An aspartate lying on a strand among hydrophobic side chains is the most distinctive residue of this site on YbeY, a bacterial endoribonuclease. The binder is a nanobody, and both chains are numbered sequentially, without an antibody scheme. All structures and outcomes here are computed predictions, and real binding may differ.

Target sequence: MDNRCDVAGPLSDPFSSHIEKFVVSCCQEVFGKRCPVAVSIAIVDDDEIQSLNREYRDKDEPTDVLSFEDDLIIEDGTSFVGDIIVSLPYAQRDKGDKPILEYVLFLVAHGLLHLSGLDHKTDEERLQMIEKGEELVRKYAPKI

Starting nanobody: EVQLVESGGGLVQAGGSLRLSCVASGIGKRSIAMAWYRQPPGNERDWVATISIYGGLYADSVKGRFTVSRDNAKNTLYLQMNSLEPEDTATYYCWDKSYKIWGQGTLVTVSS

The two are predicted to dock like this:
Amino acid sequence: MDNRCDVAGPLSDPFSSHIEKFVVSCCQEVFGKRCPVAVSIAIVDDDEIQSLNREYRDKDEPTDVLSFEDDLIIEDGTSFVGDIIVSLPYAQRDKGDKPILEYVLFLVAHGLLHLSGLDHKTDEERLQMIEKGEELVRKYAPKI
Amino acid sequence: EVQLVESGGGLVQAGGSLRLSCVASGIGKRSIAMAWYRQPPGNERDWVATISIYGGLYADSVKGRFTVSRDNAKNTLYLQMNSLEPEDTATYYCWDKSYKIWGQGTLVTVSS
């Protein structure tokens, strides 16, 4: 029974296989005893993520990443833990000098940490989540 | 107060199609997590499909044949079932995680 990642959205190509491998590699560390898990990733534009942010968060603005937690047992005892939605255009504006793939993986890692139950209500918690996300990328990003 | 009502079940020959609907009433905000399950005669309730924020997840036995979707304006979850097989015979239930409720089910019978 393996961890699963489904990658979709109009802007997911060419990132989808890298994101899938990264997420599957992260799952045991991030979700632990909840594994096996299934995660849904979508790579979308600003308009699409703004619509989701408006509808589900009451914020009518784009953002870089949204996470929607779930806890649904699907087949073979696998737990569907939720959705991570990333805006590629937003990520491209925010990445600075980092490669776009690396920054997208960082946003995905941040989303995974939220799906696992972490939150950042304080500046210290926010910095800890950022550091953990960067560590996950260093550890698990696919290599050539 | 919150209710789920499934419809669209019936008798169909193998290879045919049906579209099931699950109408939610009494909901103030639309539910994020809804799913379809089915209970074959004499068996336990099995997961069929889950609507996600972007698309759907499907059991291996229905992948490529079934499509889940929703119309948020109508508070309705759909299951489009194509290329039906006798093994798809079951009572189909929708489930809403936010309210932890089931519908009463709609019977689908697929004859050979």

That aspartate is the target's D83. The binder's I53, in CDR2, hydrogen bonds to it through the backbone while nestling against target L52, Y56, F68 and I85. CDR1 meets the target helix carrying E55 and Y56, and CDR3 reaches an acidic loop. Each design is compared with the parent sequence, meaning the best one so far.

## Design 1

What is the call on Y54A: keep, cut or indifferent? Keep; predicted binding improves, and this becomes the parent sequence. The CDR2 tyrosine lies along target A8 to P10, A42 and V44 and hydrogen bonds to E48. Alanine instead settles against target S40, I41 and A42 and makes a backbone hydrogen bond to D83. A small side chain probably lets the loop sit closer to the strands. Binder Y58 also gains a backbone bond to target R4.

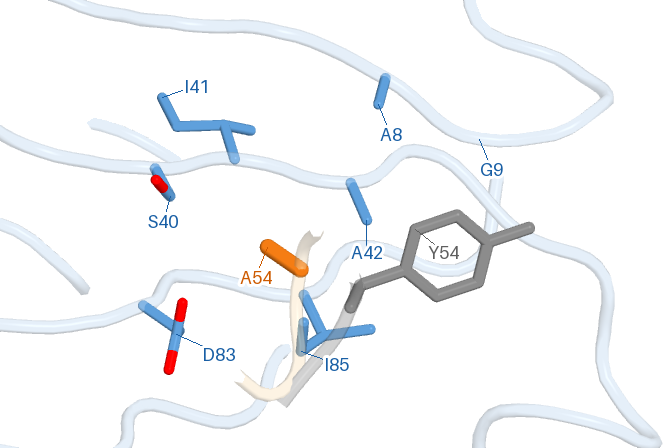
Y54A near target S40, A42 and D83, with the old side chain gray, the new one orange and target residues blue. Only one of the repeated predictions is pictured each time, with dashes for its possible hydrogen bonds; the text counts only contacts that most of the models share.

## Design 2

What do R30H and S52Y together mean for binding? Predicted binding is greatly reduced. In the parent sequence, R30 in CDR1 forms a salt bridge with target E55, while S52 in CDR2 touches target F80 and hydrogen bonds to D83. The variant cannot be placed reliably, so its contacts are unknown. Tyrosine may crowd the serine's space, but neither swap is tested alone.

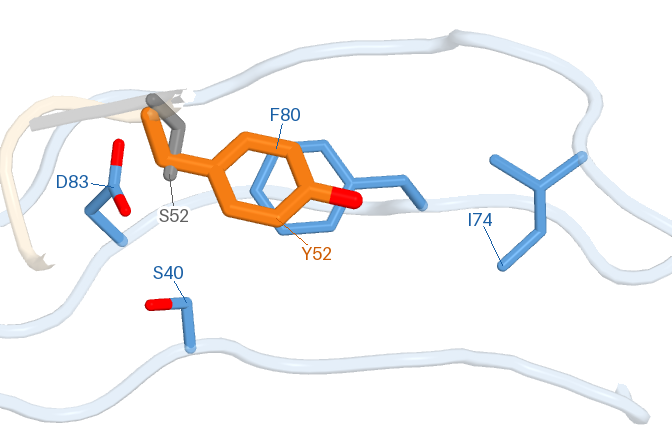
S52Y with target S40, I74, F80 and D83.

## Design 3

Could I53V, A54P and Y58R boost affinity? No, they are expected to reduce it. Of the isoleucine's target contacts, valine retains only L52, and proline touches only target A42. Both backbone bonds to target D83 disappear; proline has no amide hydrogen to donate. Binder R58 keeps the backbone bond to target R4, so the loosened CDR2 tip seems the likelier cause.

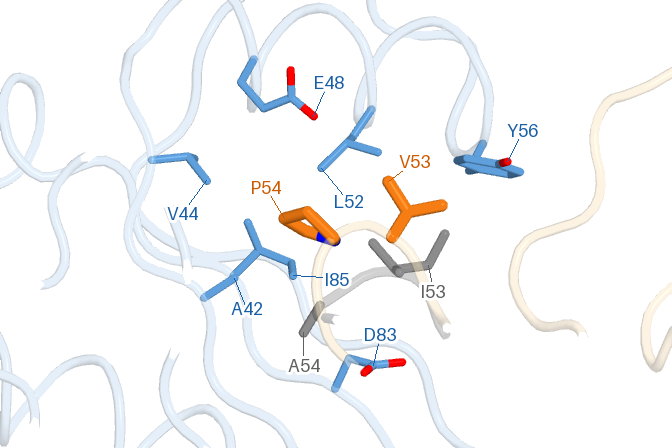
I53V and A54P with target A42, L52, Y56, D83 and I85.

## Design 4

Would I regret ordering K29F, I32R and T50D? Probably; modelled binding gets far worse, and no dependable complex emerges. Binder K29 only grazes target E55, but I32 rests on target Y56 and F68, and T50 on target L72. Putting charges against those largely nonpolar surfaces is a plausible problem, although the swaps cannot be separated.

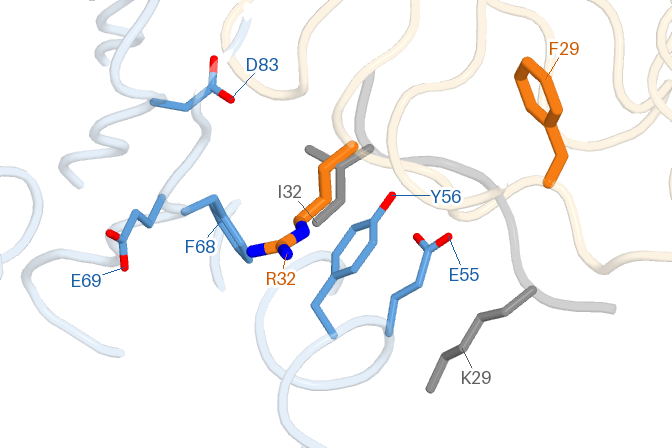
I32R and K29F with target E55, Y56 and F68.

## Design 5

Keep, cut or indifferent on L57Y? Cut; predicted binding worsens. The CDR2 leucine leans on target F80. Tyrosine keeps that contact, reaches target A38 and S40, and hydrogen bonds to D6 and the V39 backbone, while binder Y58 loses its backbone bond to target R4. The contacts look richer overall and do not readily explain the decline.

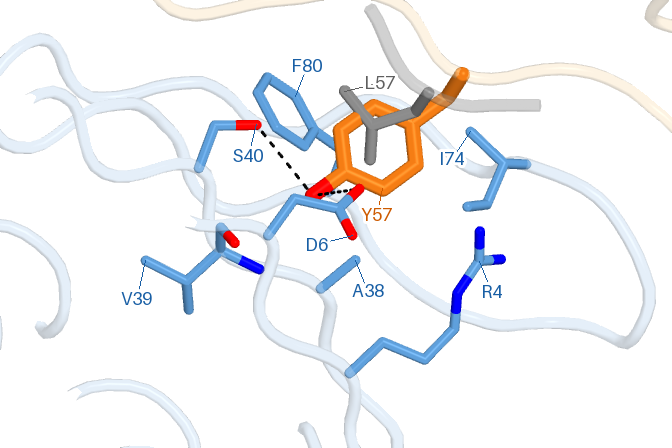
L57Y with target D6, A38, V39, S40 and F80.

## Design 6

How would you sum up the effect of Y58D? Predicted binding is about unaltered, and the parent sequence stays. The CDR2 tyrosine bonds through its backbone to target R4, whereas aspartate merely brushes target R4 and E75. That bond therefore appears dispensable.

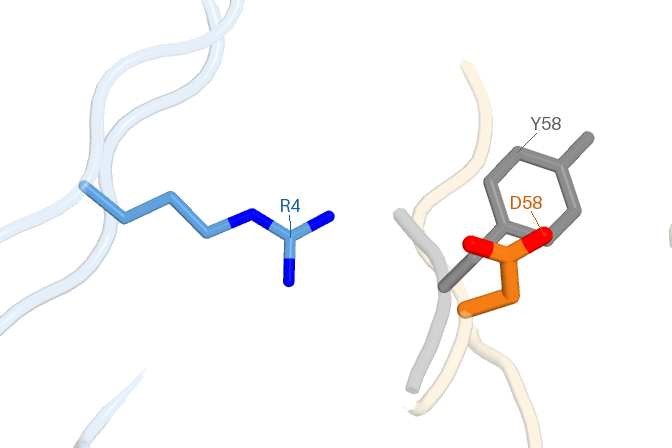
Y58D beside target R4.

## Design 7

Might A54R strengthen binding? No, it is predicted to weaken it sharply. Arginine forms a salt bridge with target E48 and touches A42 and I85, but gives up alanine's contacts with target S40, I41 and D83, including the backbone bond. As with the original tyrosine, reaching E48 seems a poor exchange for sitting close to the strands.

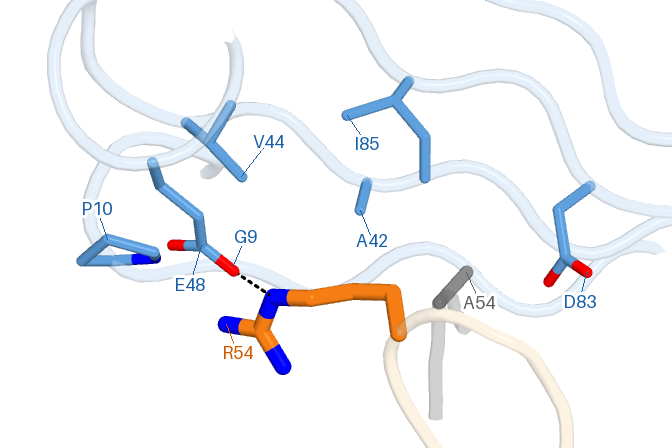
A54R with target A42, E48, D83 and I85.

## Design 8

Are R30N and K97N swaps I'd regret ordering? No, predicted binding improves greatly, and both enter the parent sequence. Binder R30 and K97, the latter in CDR3, form salt bridges with target E55 and D70 respectively. The asparagines hydrogen bond to the same partners, and N97 also lies against target L72, though binder I32 leaves target Y56. Short neutral amides may fit these acids better than long, flexible cations, but each swap's share is unknown.

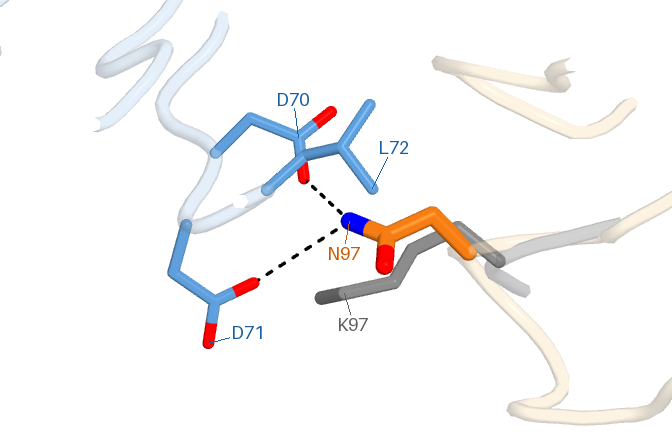
K97N with target D70, D71 and L72.

## Design 9

What is your call on I53V, A54S and L57I? Cut; computed binding worsens. Valine touches the same target residues as isoleucine but loses the backbone bond to D83. Serine keeps alanine's contacts and adds hydrogen bonds to target S40 and D83, and binder I57 still meets target F80. The lost bond may outweigh the new ones, though any of the swaps could contribute.

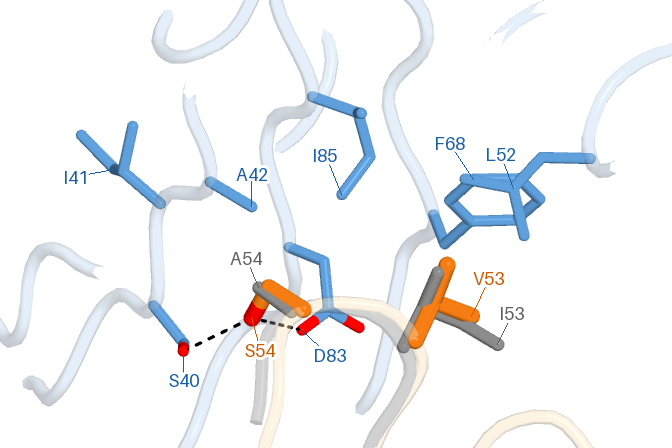
A54S and I53V with target S40, L52, F68 and D83.

## Design 10

What follows from L57Y in the current parent sequence? Predicted binding is again reduced. Where leucine meets only target F80, tyrosine also spreads over R4, D6, A38, S40 and I74 and bonds to the V39 backbone. Binder Y58 again loses its bond to target R4, but Y58D shed that bond at no evident cost, so the result remains unexplained.

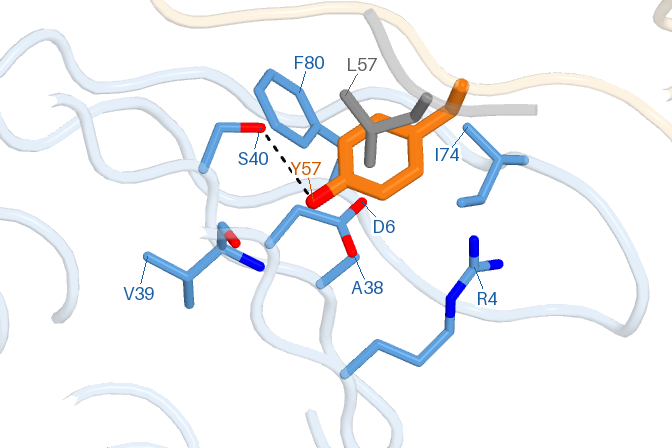
L57Y with target R4, D6, V39, I74 and F80.

## Design 11

Could N97M raise affinity for the target? No, expected affinity falls steeply. Methionine lies against target D70 and D71, losing asparagine's hydrogen bond to D70 and its contact with L72. This lone swap suggests that the acidic loop needs a polar partner, which a greasy side chain cannot supply.

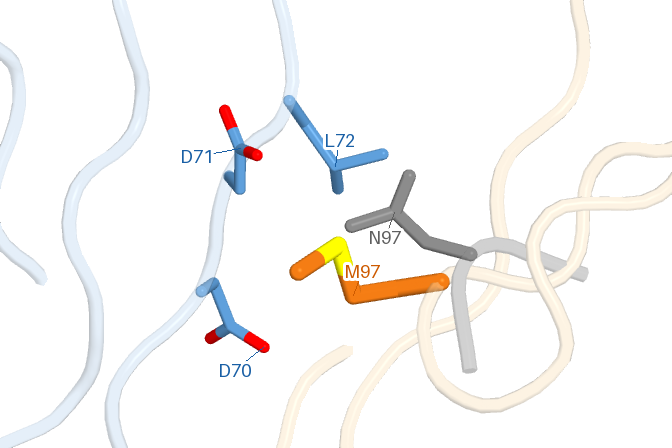
N97M with target D70, D71 and L72.

## Design 12

Would ordering S52R with N97Y be cause for regret? Probably; predicted binding gets far worse. Arginine replaces serine's hydrogen bond to target D83 with salt bridges to D70 and D83, yet binder I53 loses its backbone bond to D83. Tyrosine keeps the contact with target L72 but drops the hydrogen bond to D70. Either swap could be responsible, and the added charge pairing does not compensate.

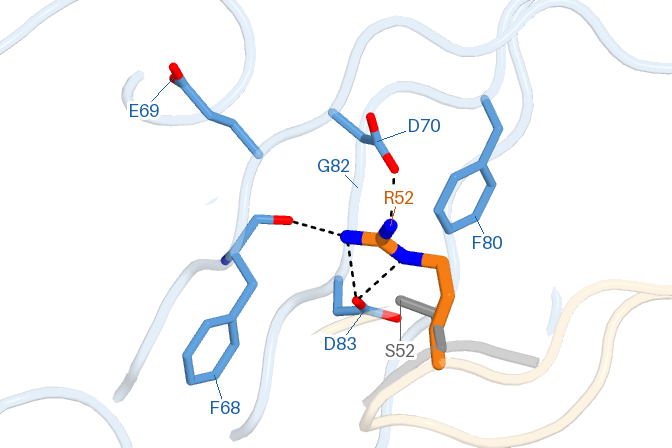
S52R with target F68, D70, F80 and D83.

## Design 13

Keep, cut or indifferent on I32T, G55S and L57W? Keep; modelled binding improves, and all three join the parent sequence. Threonine retains isoleucine's contact with target F68, touches Y56 and hydrogen bonds to D70. Where glycine hardly reaches target S40, serine bonds to both S40 and D6.

Tryptophan extends from leucine's partner, target F80, across R4 to D6, A38, V39 and I74, and bonds to S40. The new hydroxyls plausibly suit the nearby acids, and the broad ring may suit the strand surface. Tyrosine covered similar ground and fared worse, however, so tryptophan cannot be credited by itself.

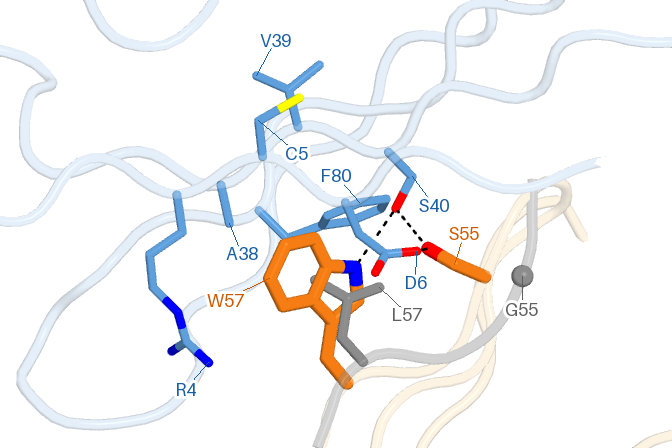
L57W and G55S with target R4, D6, A38, S40 and F80.

## Design 14

What is the binding consequence of S52F, I53T and A54R? Predicted binding is much reduced, and the nanobody docks differently. Phenylalanine lands on target D6 to A8, S40 and I41, threonine leaves the hydrophobic cluster for target F80, and arginine pairs with target D70. All three positions lose their hydrogen bonds to target D83, suggesting that this bulkier loop tip no longer fits there.

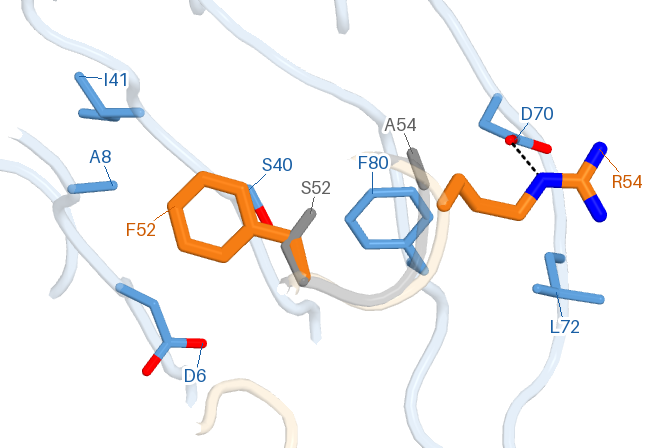
S52F and A54R with target D6, S40, D70 and F80, the old binder laid onto the new pose.

## Design 15

Can N30K, T32I and G56T boost binding? No, they are predicted to lower it. Lysine and isoleucine stay against the same target surfaces but lose the hydrogen bonds to target E55 and D70 respectively. Binder position 56 makes no consistent contact as either glycine or threonine, yet its neighbours S52, A54 and W57 each lose an interaction. Missing polar bonds and a shifted CDR2 could both contribute.

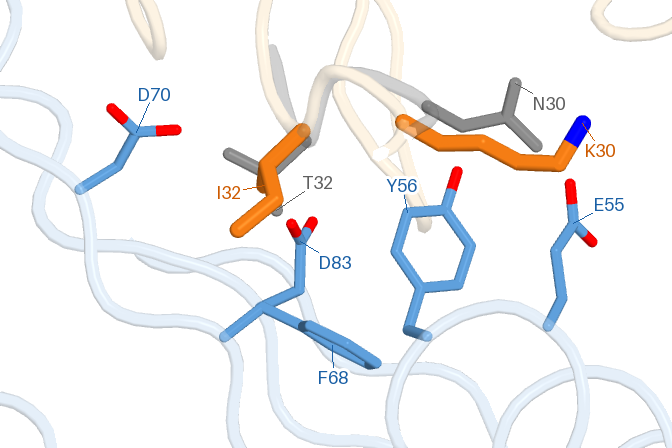
T32I and N30K with target E55, Y56, F68 and D70.

## The resulting nanobody

The best overall is design 13, which carries R30N, I32T, Y54A, G55S, L57W and K97N. It is predicted to bind far better than the start, with a confidently modelled interface.

Final sequence: EVQLVESGGGLVQAGGSLRLSCVASGIGKNSTAMAWYRQPPGNERDWVATISIASGWYADSVKGRFTVSRDNAKNTLYLQMNSLEPEDTATYYCWDNSYKIWGQGTLVTVSS

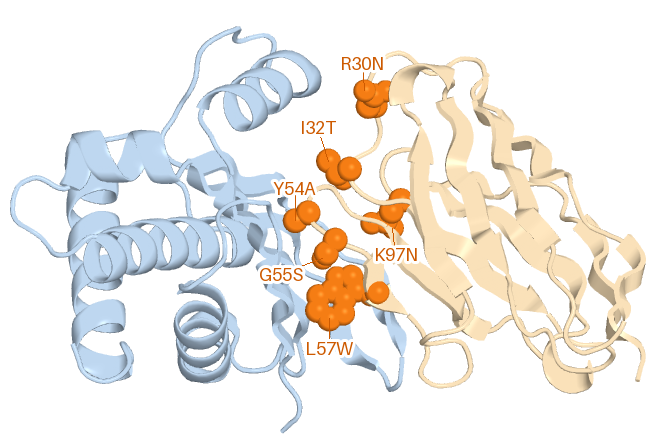
The whole final complex, with the target pale blue, the binder pale orange and side chains that differ from the start as orange spheres.

## What this target wants

The predictions favor a compact CDR2 tip around target D83: a small polar serine at binder position 52, isoleucine at 53 against target L52, Y56, F68 and I85, and alanine at 54 close to the strands. Around it they favor short, neutral hydrogen bonders facing the target's acids, with binder N30 at E55, T32 and N97 at D70, and S55 at D6. Binder W57 covers the strands beside target F80, while framework W47 rests on target I74 and E75. Single swaps support A54 and N97; the other new residues are supported only in combination.

The predictions argue against bulk at binder position 54, tyrosine at 57 and methionine at 97. Combined swaps also caution against enlarging 52, shortening 53, or placing charges at 32 and 50. Extra salt bridges bring no predicted gain in designs that give up backbone bonds to target D83.